The target is the SnoaL-like domain-containing protein from Actinomycetes, and the binder is a nanobody; both chains are numbered sequentially from their first residue.

Target sequence: MSEEIDLPAVLSELLFGDESTEPLETTLDRLITPTFVQRINGAVYDRVAYIPHVREMRQLVVGGGELTVLEQFSAGSTIAGRYLFRMVPAQGPGMTFESHLFARVEAGRIDRLVEVARQTEDGDFLSAS
Starting binder, the first baseline: QVQLQESGGGLVQAGDSLRLSCAASGRSFSRRDFGWFRQAPGKEREFVAGIGAFFAIQHYADFVKGRFTISRDNVKNTVYLQMNSLKPEDTAVYYCAAGPPKSGGYRVEDMDYWGQGTQVTVSS

Predicted complex (target, then binder):
């Protein structure tokens, strides 16, 4: 029925959430399919591998994190976009990443993410319009 | 605590390929940057290639010139270095290293853990 999702909200929950209110595996059951696959900069994660990967990503942002939508488009079950992720570790300087991704949605959950990302600095990208 | 074990080194001829593997044990594999470094006799240990903990972002020393590819397999907790078009000057002991995530280049002093190394010898 509905295949629409709020992709920025989903990505924010995955990267910047915690397990205080919901176990991660339960969160992933809501947000991704059983057949989920992510490919990012050549690394491939199926659902089993994605759980520890999300935990790693969340640990990188213990000092705070923010997602900014630079561009986003939808066509059918596909959402494509450019996003800026700012991550502040507990110690050390903040890190900024620009991600270009295609998400395929099935029944309100992400089934596939294909991403290329680079580390960047503030202002080293075209602004969101 | 992380332990690193390299494998895949050997004796090859110029132009050949080798694939090095670095098996990592310990809890924090997913949180760490990994790098390959090399050291020829009488020379300082130098950076070859690195791969980031977050987003798997790859970095290469200029001398690599597209000949080597670093990758990581977070299911097998293994880092790879595919080395193509090997030259005699690539002869060295190759070390796998791990360190905290960072925004910049890969320096020897930034790495917390090191493997014991694997010898790569390229004959002309």
């Amino acid at each position: 029925m509905s295949e629409e999702i709020d992709l920025p909200a989903v990505l924010s929950e995955l990267l910047f959430g915690d397990e205080s209110t919901e176990p991660l595996e339960t969160t992933l059951d809501r947000l991704i399919t059983p057949t989920f696959v992510q490919r990012i900069n050549g690394a491939v994660y199926d659902r089993v591998a994605y759980i520890p990967h999300v935990r790693e990503m969340r640990q990188l942002v213990v000092g705070g994190g923010e997602l900014t939508v630079l561009e986003q488009f939808s066509a059918g079950s596909t959402i494509a976009g450019r996003y800026l992720f700012r991550m502040v570790p507990a110690q050390g300087p903040g890190m900024t990443f620009e991600s270009h991704l295609f998400a395929r949605v099935e029944a309100g959950r992400i089934d596939r993410l294909v991403e290329v990302a680079r580390q960047t600095e503030d202002g080293d990208f075209l602004s969101a319009s | 605590q992380v332990q690193l074990q390299e494998s895949g080194g050997g004796l090859v001829q110029a132009g050949d390929s080798l694939r090095l593997s670095c098996a990592a044990s310990g809890r924090s594999f997913s949180r760490r940057d990994f790098g390959w470094f090399r050291q020829a006799p009488g020379k300082e240990r130098e950076f070859v290639a690195g791969i980031g903990a977050f987003f798997a972002i790859q970095h290469y020393a200029d001398f690599v010139k597209g000949r080597f590819t670093i990758s990581r397999d977070n299911v097998k907790n293994t880092v790879y270095l595919q080395m193509n078009s090997l030259k005699p000057e690539d002869t060295a002991v190759y070390y796998c290293a791990a360190g905290p995530p960072k925004s910049g280049g890969y320096r020897v002093e930034d790495m917390d853990y090191w493997g014991q190394g694997t010898q790569v010898t390229v004959s002309s």

The structures and outcomes below are all computed, not measured: each effect reflects how favorably a structure prediction model rates the interface.

What does A53V, an edit in the binder's CDR2, do to the starting design? It is predicted to be beneficial, so V53 joins the baseline. A53 has no steady contact with the target, whereas V53 packs against target L60. Elsewhere, binder R31 gains a salt bridge with target E56, while I57 loses its contact with target Q119. A likely reason for the gain is that valine's larger nonpolar side chain offers the leucine more to pack against.

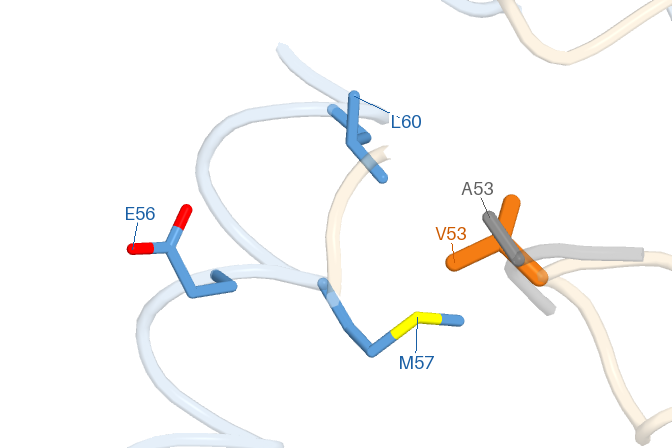
Close-up of A53V, with the old side chain in gray, the new one in orange and target residues E56, M57 and L60 in blue. Dashes in these pictures mark polar contacts in a single prediction; the discussion ignores those that don't recur across predictions.

Four positions further along CDR2, how does the mutant I57D fare? It is a poorer predicted binder than the baseline, which stays unchanged. I57 packs on target F97, A117 and R118; D57 keeps only F97. The small, charged aspartate probably cannot replace isoleucine's nonpolar packing, even with a positively charged arginine nearby.

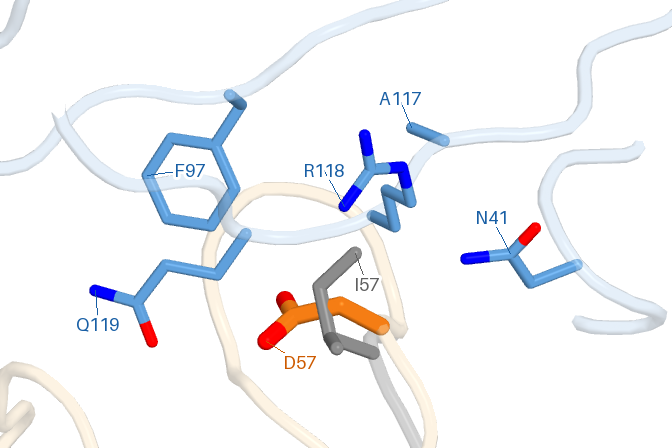
Close-up of I57D, with target residues N41, F97, A117, R118 and Q119.

What if two CDR2 edits and one in CDR3 are combined, as F55N/A56L/K102V? The mutant is expected to hurt binding badly, and the baseline stands. In the baseline, F55 packs on target I40, F85, M87, F97 and A117, and its backbone hydrogen-bonds to N41. A56 and K102 make only marginal contacts. The mutant has no reliably predicted placement on the target, so its new contacts cannot be read. Losing the large aromatic F55 may matter most, but the three edits are not separated here.

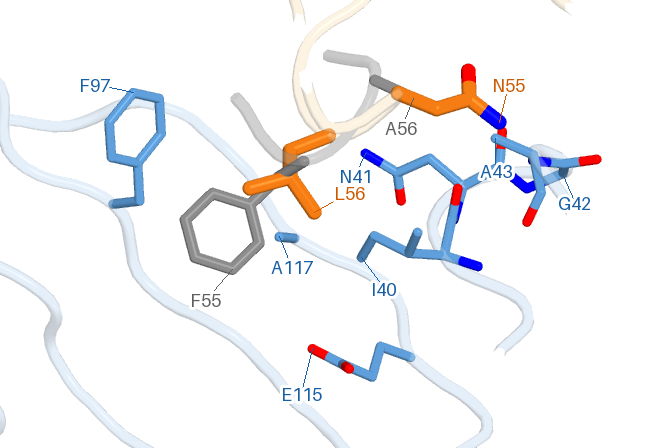
Close-up of F55N and A56L, with the mutant laid onto the earlier design's pose, near target residues I40, N41, A43, F97 and A117.

And R31S/F55G/A56Y, which changes CDR1 as well as CDR2? This mutant is predicted to be strongly deleterious, and the baseline is kept. R31 packs on target E56 and L60, forms a salt bridge with E56 and hydrogen-bonds to Q59, while F55 fills the nonpolar site just described. Again the model settles on no dependable pose. The edits remove a charge and a large aromatic side chain together, so the blame cannot be divided.

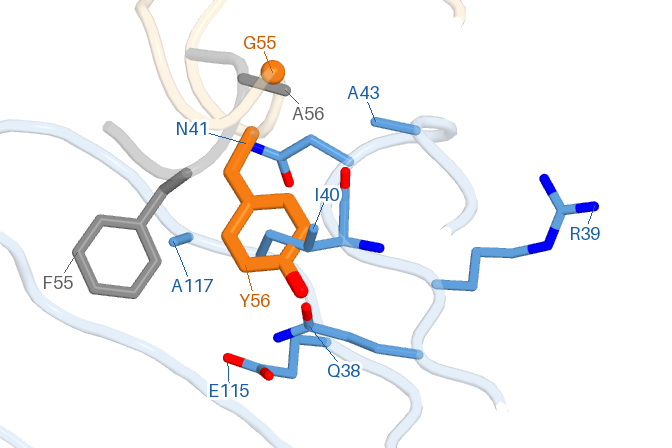
Close-up of F55G and A56Y, with the mutant laid onto the earlier design's pose, near target residues I40, N41, A43 and A117.

Does R31K/F54T/F55T, which keeps a positive charge in CDR1 but places two threonines in CDR2, do better or worse than the baseline? It is a far poorer predicted binder and is not carried forward. The baseline's F54 packs on target M57, L60, V61, M87, M95 and F97, next to the surface covered by F55. No trustworthy pose is predicted for the mutant. Two small, partly polar side chains probably cannot fill the space of two phenylalanines, though the share due to R31K is unknown.

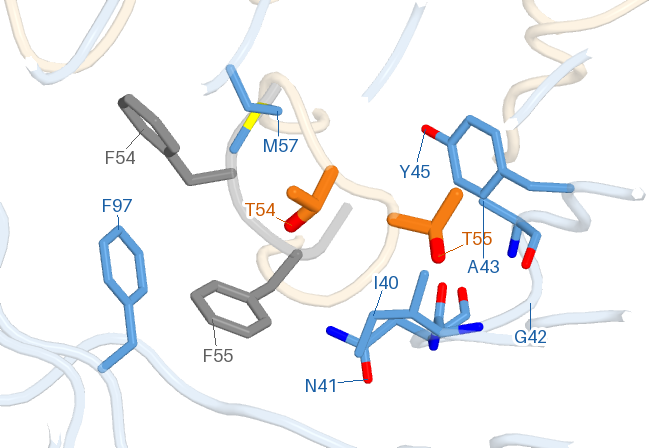
Close-up of F54T and F55T, with the mutant laid onto the earlier design's pose, near target residues I40, N41, M57 and F97.

In CDR3, what does G104Y change? Almost nothing: the edit is predicted to be neutral, and the baseline remains as it was. Both G104 and Y104 make only a fleeting contact with target Q119. The extra bulk and the aromatic ring find no new partner.

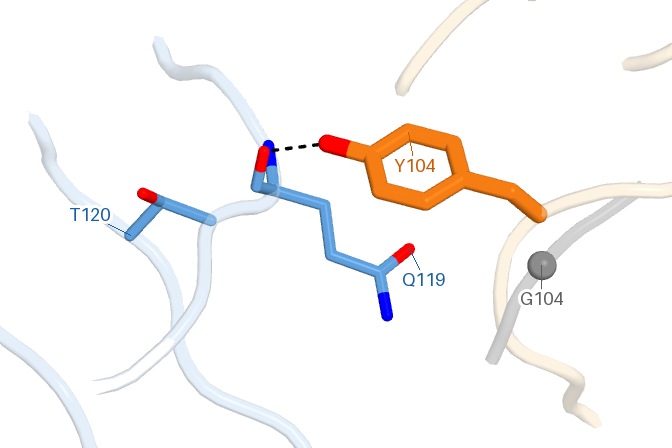
Close-up of G104Y, with target residues Q119 and T120.

Back at position 53 in CDR2, how does V53R compare with the baseline's valine? It is expected to hurt severely, so V53 stays. V53 packs on target L60, but with arginine there the model no longer gives a confident placement. This is a single edit, so the predicted loss belongs to it. A long, charged side chain is probably a poor partner for a nonpolar leucine.

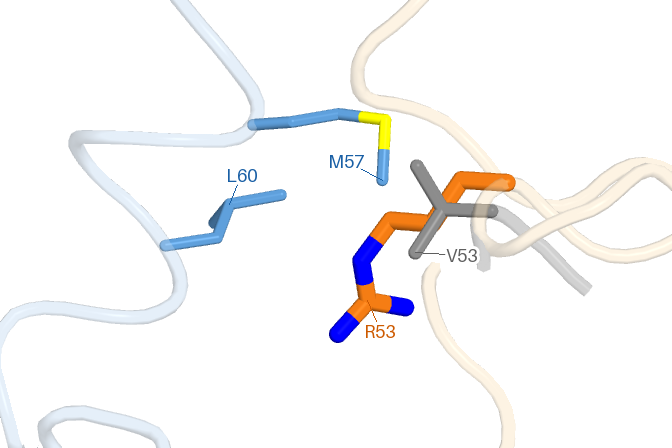
Close-up of V53R, with target residues M57 and L60.

What is the effect of S30Y/F54R/G104N, with one edit in each CDR? The mutant is predicted to be far worse, and the baseline is unchanged. S30 packs on target E56, F54 covers the nonpolar patch from M57 to F97, and G104 hardly meets Q119. No reliable pose emerges for the mutant. Putting a charge where F54 sits among nonpolar residues is a plausible cause, but the edits are not tested apart.

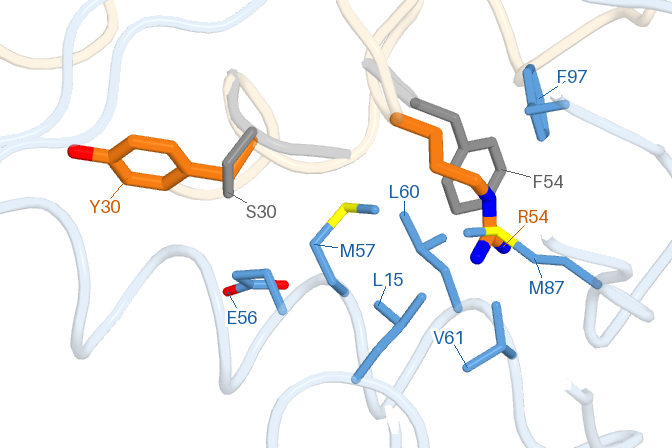
Close-up of S30Y and F54R, with the mutant laid onto the earlier design's pose, near target residues E56, M57, L60, M87 and F97.

How does R31S/F54L/K102L, again with one edit in each CDR, compare? It is a far better predicted binder, and all three edits enter the baseline. S31 keeps packing on target E56 but loses R31's salt bridge and its hydrogen bond to Q59. L54 still packs on M57, L60, M95 and F97, and L102 now packs on L60 and M95, where K102 had only grazing contact. Binder I51 and S71 gain contact with target G42, and A56 with I40, while Q58 and N74 each lose a hydrogen bond. Added nonpolar packing by L102 may contribute, but this mutant cannot show which edit matters most.

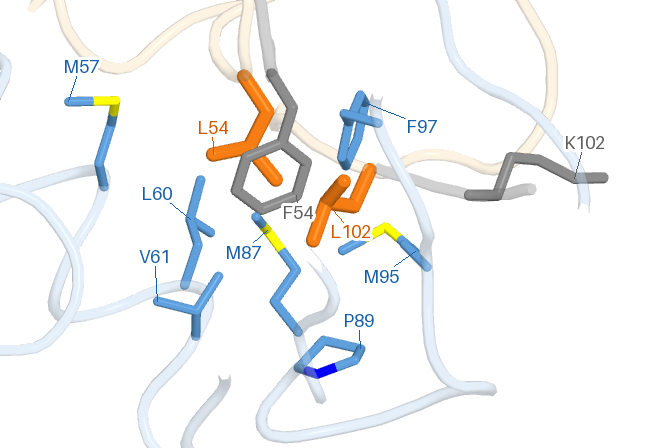
Close-up of F54L and K102L, with target residues M57, L60, V61, M87, M95 and F97.

What about P100R, in CDR3? The edit is predicted to be beneficial, and R100 joins the baseline. Neither P100 nor R100 has a steady contact with the target, so the contacts do not explain the gain.

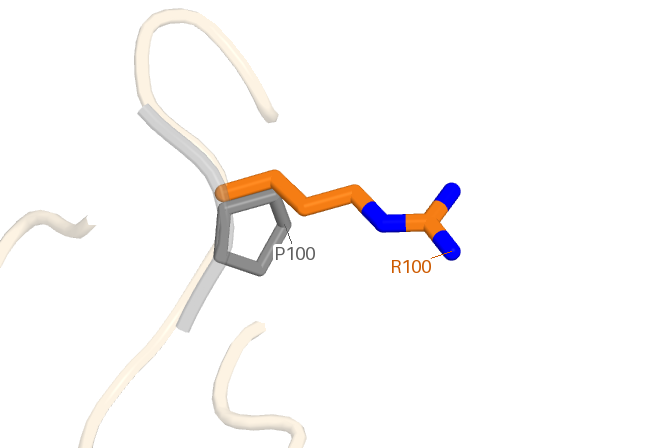
Close-up of P100R; no target residue is close enough to be drawn.

What does L54F do, returning the starting design's phenylalanine to CDR2? It is strongly deleterious by prediction, so L54 stays. F54 keeps all of L54's contacts, on target M57, L60, V61, M95 and F97, and even adds M87. But its neighbors lose theirs: S30 with target P52, I51 with G42 and V53 with L60. The bulkier ring may disturb the packing around it in this baseline.

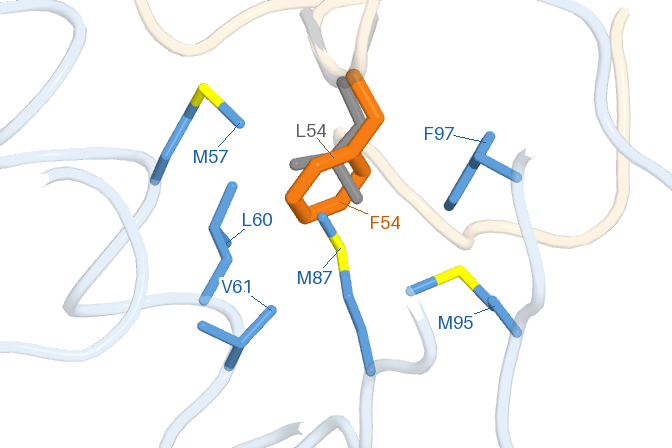
Close-up of L54F, with target residues M57, L60, V61, M87, M95 and F97.

Next door, can leucine replace phenylalanine, as F55L? The mutant is a much poorer predicted binder, and the baseline keeps F55. L55 retains the backbone hydrogen bond to target N41 and packs on I40, M87, F97 and A117, but loses F85. Around it, L54 swaps target L60 for M87, and V75 lets go of Y45. Leucine is smaller and lacks the aromatic ring, so it probably fills this site less well.

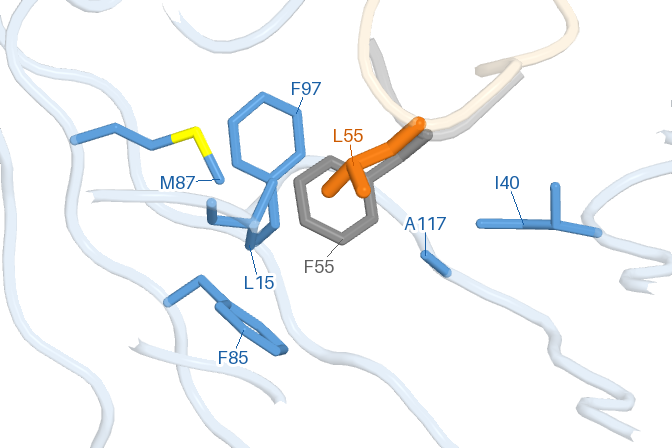
Close-up of F55L, with target residues I40, F85, M87, F97 and A117.

How does I51S/V53I/L102Q, two edits in CDR2 and one in CDR3, fare? It is expected to hurt binding badly and is set aside. S51 loses target G42, I53 exchanges L60 for H53, and Q102 gives up both L60 and M95. S30 gains contacts with Y45 and A49, including a hydrogen bond to A49's backbone, but these do not make up for the losses. Polar Q102 is probably a poor match for that nonpolar pair, though the edits arrive together.

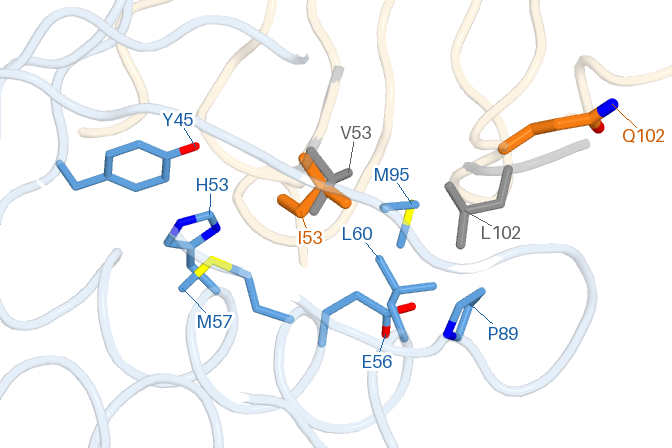
Close-up of V53I and L102Q, with target residues H53, M57, L60 and M95.

And S31P/I51V/L102R, with one edit in each CDR? This too is predicted to be far worse, leaving the baseline as it was. The whole pose shifts. P31 packs on target E56, Q59 and L60, more than S31 does, but V51 loses G42 and R102 only skims M95 and Q119. A56 loses its packing on I40 and its backbone hydrogen bond to N41. A charged R102 probably suits the nonpolar site poorly, but its share of the loss is not isolated.

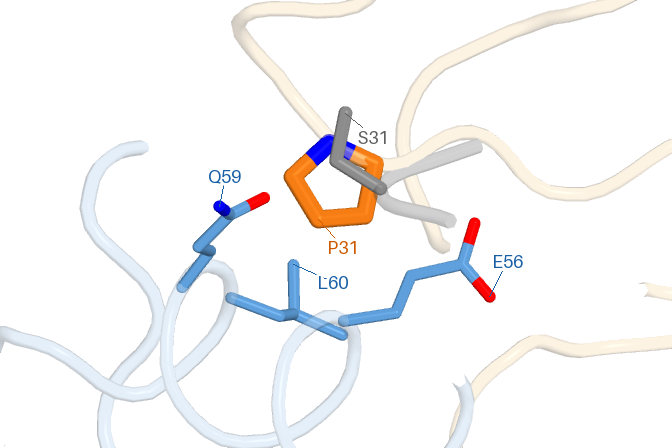
Close-up of S31P, with the old binder laid onto the new pose, near target residues E56, Q59 and L60.

What follows from V53Y/L54Y/P101R, with two tyrosines in CDR2 and an arginine in CDR3? The mutant is a far poorer predicted binder, and the baseline stands. V53 and P101 both pack on target L60, and L54 covers M57, L60, V61, M95 and F97. With all three replaced, no dependable pose is predicted. The edits swap compact nonpolar side chains for larger, more polar ones, a likely but undivided cause.

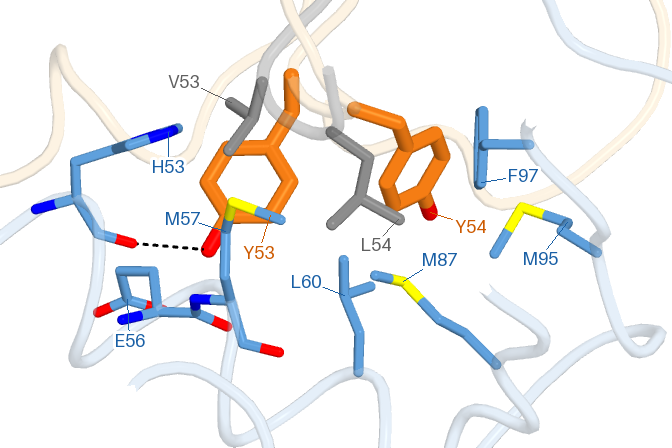
Close-up of V53Y and L54Y, with target residues H53, M57, L60, M95 and F97.

The overall best is therefore the last baseline, which carries R31S, A53V, F54L, P100R and K102L and is predicted to be far better than the starting design.

Final binder: QVQLQESGGGLVQAGDSLRLSCAASGRSFSSRDFGWFRQAPGKEREFVAGIGVLFAIQHYADFVKGRFTISRDNVKNTVYLQMNSLKPEDTAVYYCAAGRPLSGGYRVEDMDYWGQGTQVTVSS

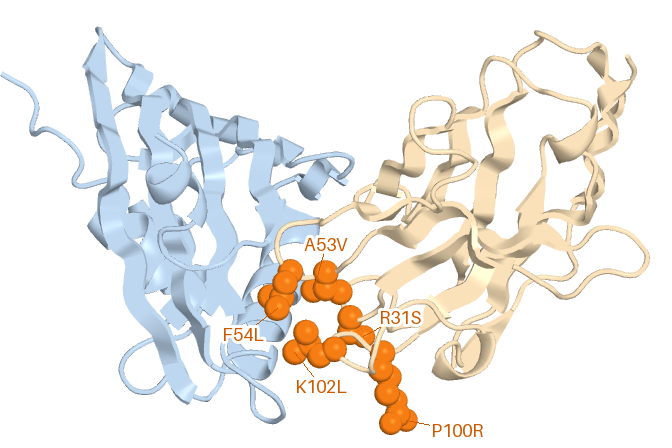
The whole final complex, with the target in pale blue, the binder in pale orange and the side chains that differ from the start as orange spheres.

What, then, does this target want from a binder? The predictions favor a nonpolar CDR2 surface. Position 55 needs phenylalanine: leucine alone is far worse, and asparagine, glycine and threonine appear only in failing combinations. At 54, leucine beats phenylalanine in the later baseline. At 53, valine beats both alanine and arginine, and at 57 isoleucine beats aspartate. Leucine at 102 looks useful beside target L60 and M95, but it has only been tested alongside other edits.

Some positions are less clear. Serine at 31 belongs to the best design, though its own effect is unknown; R100 helps without a visible contact; and position 104 tolerates tyrosine. What the predictions advise against is charge at 53 or 57, and any trimming of F55. Polar or charged side chains at 54 and 102 are also suspect, though they have been tried only in combinations.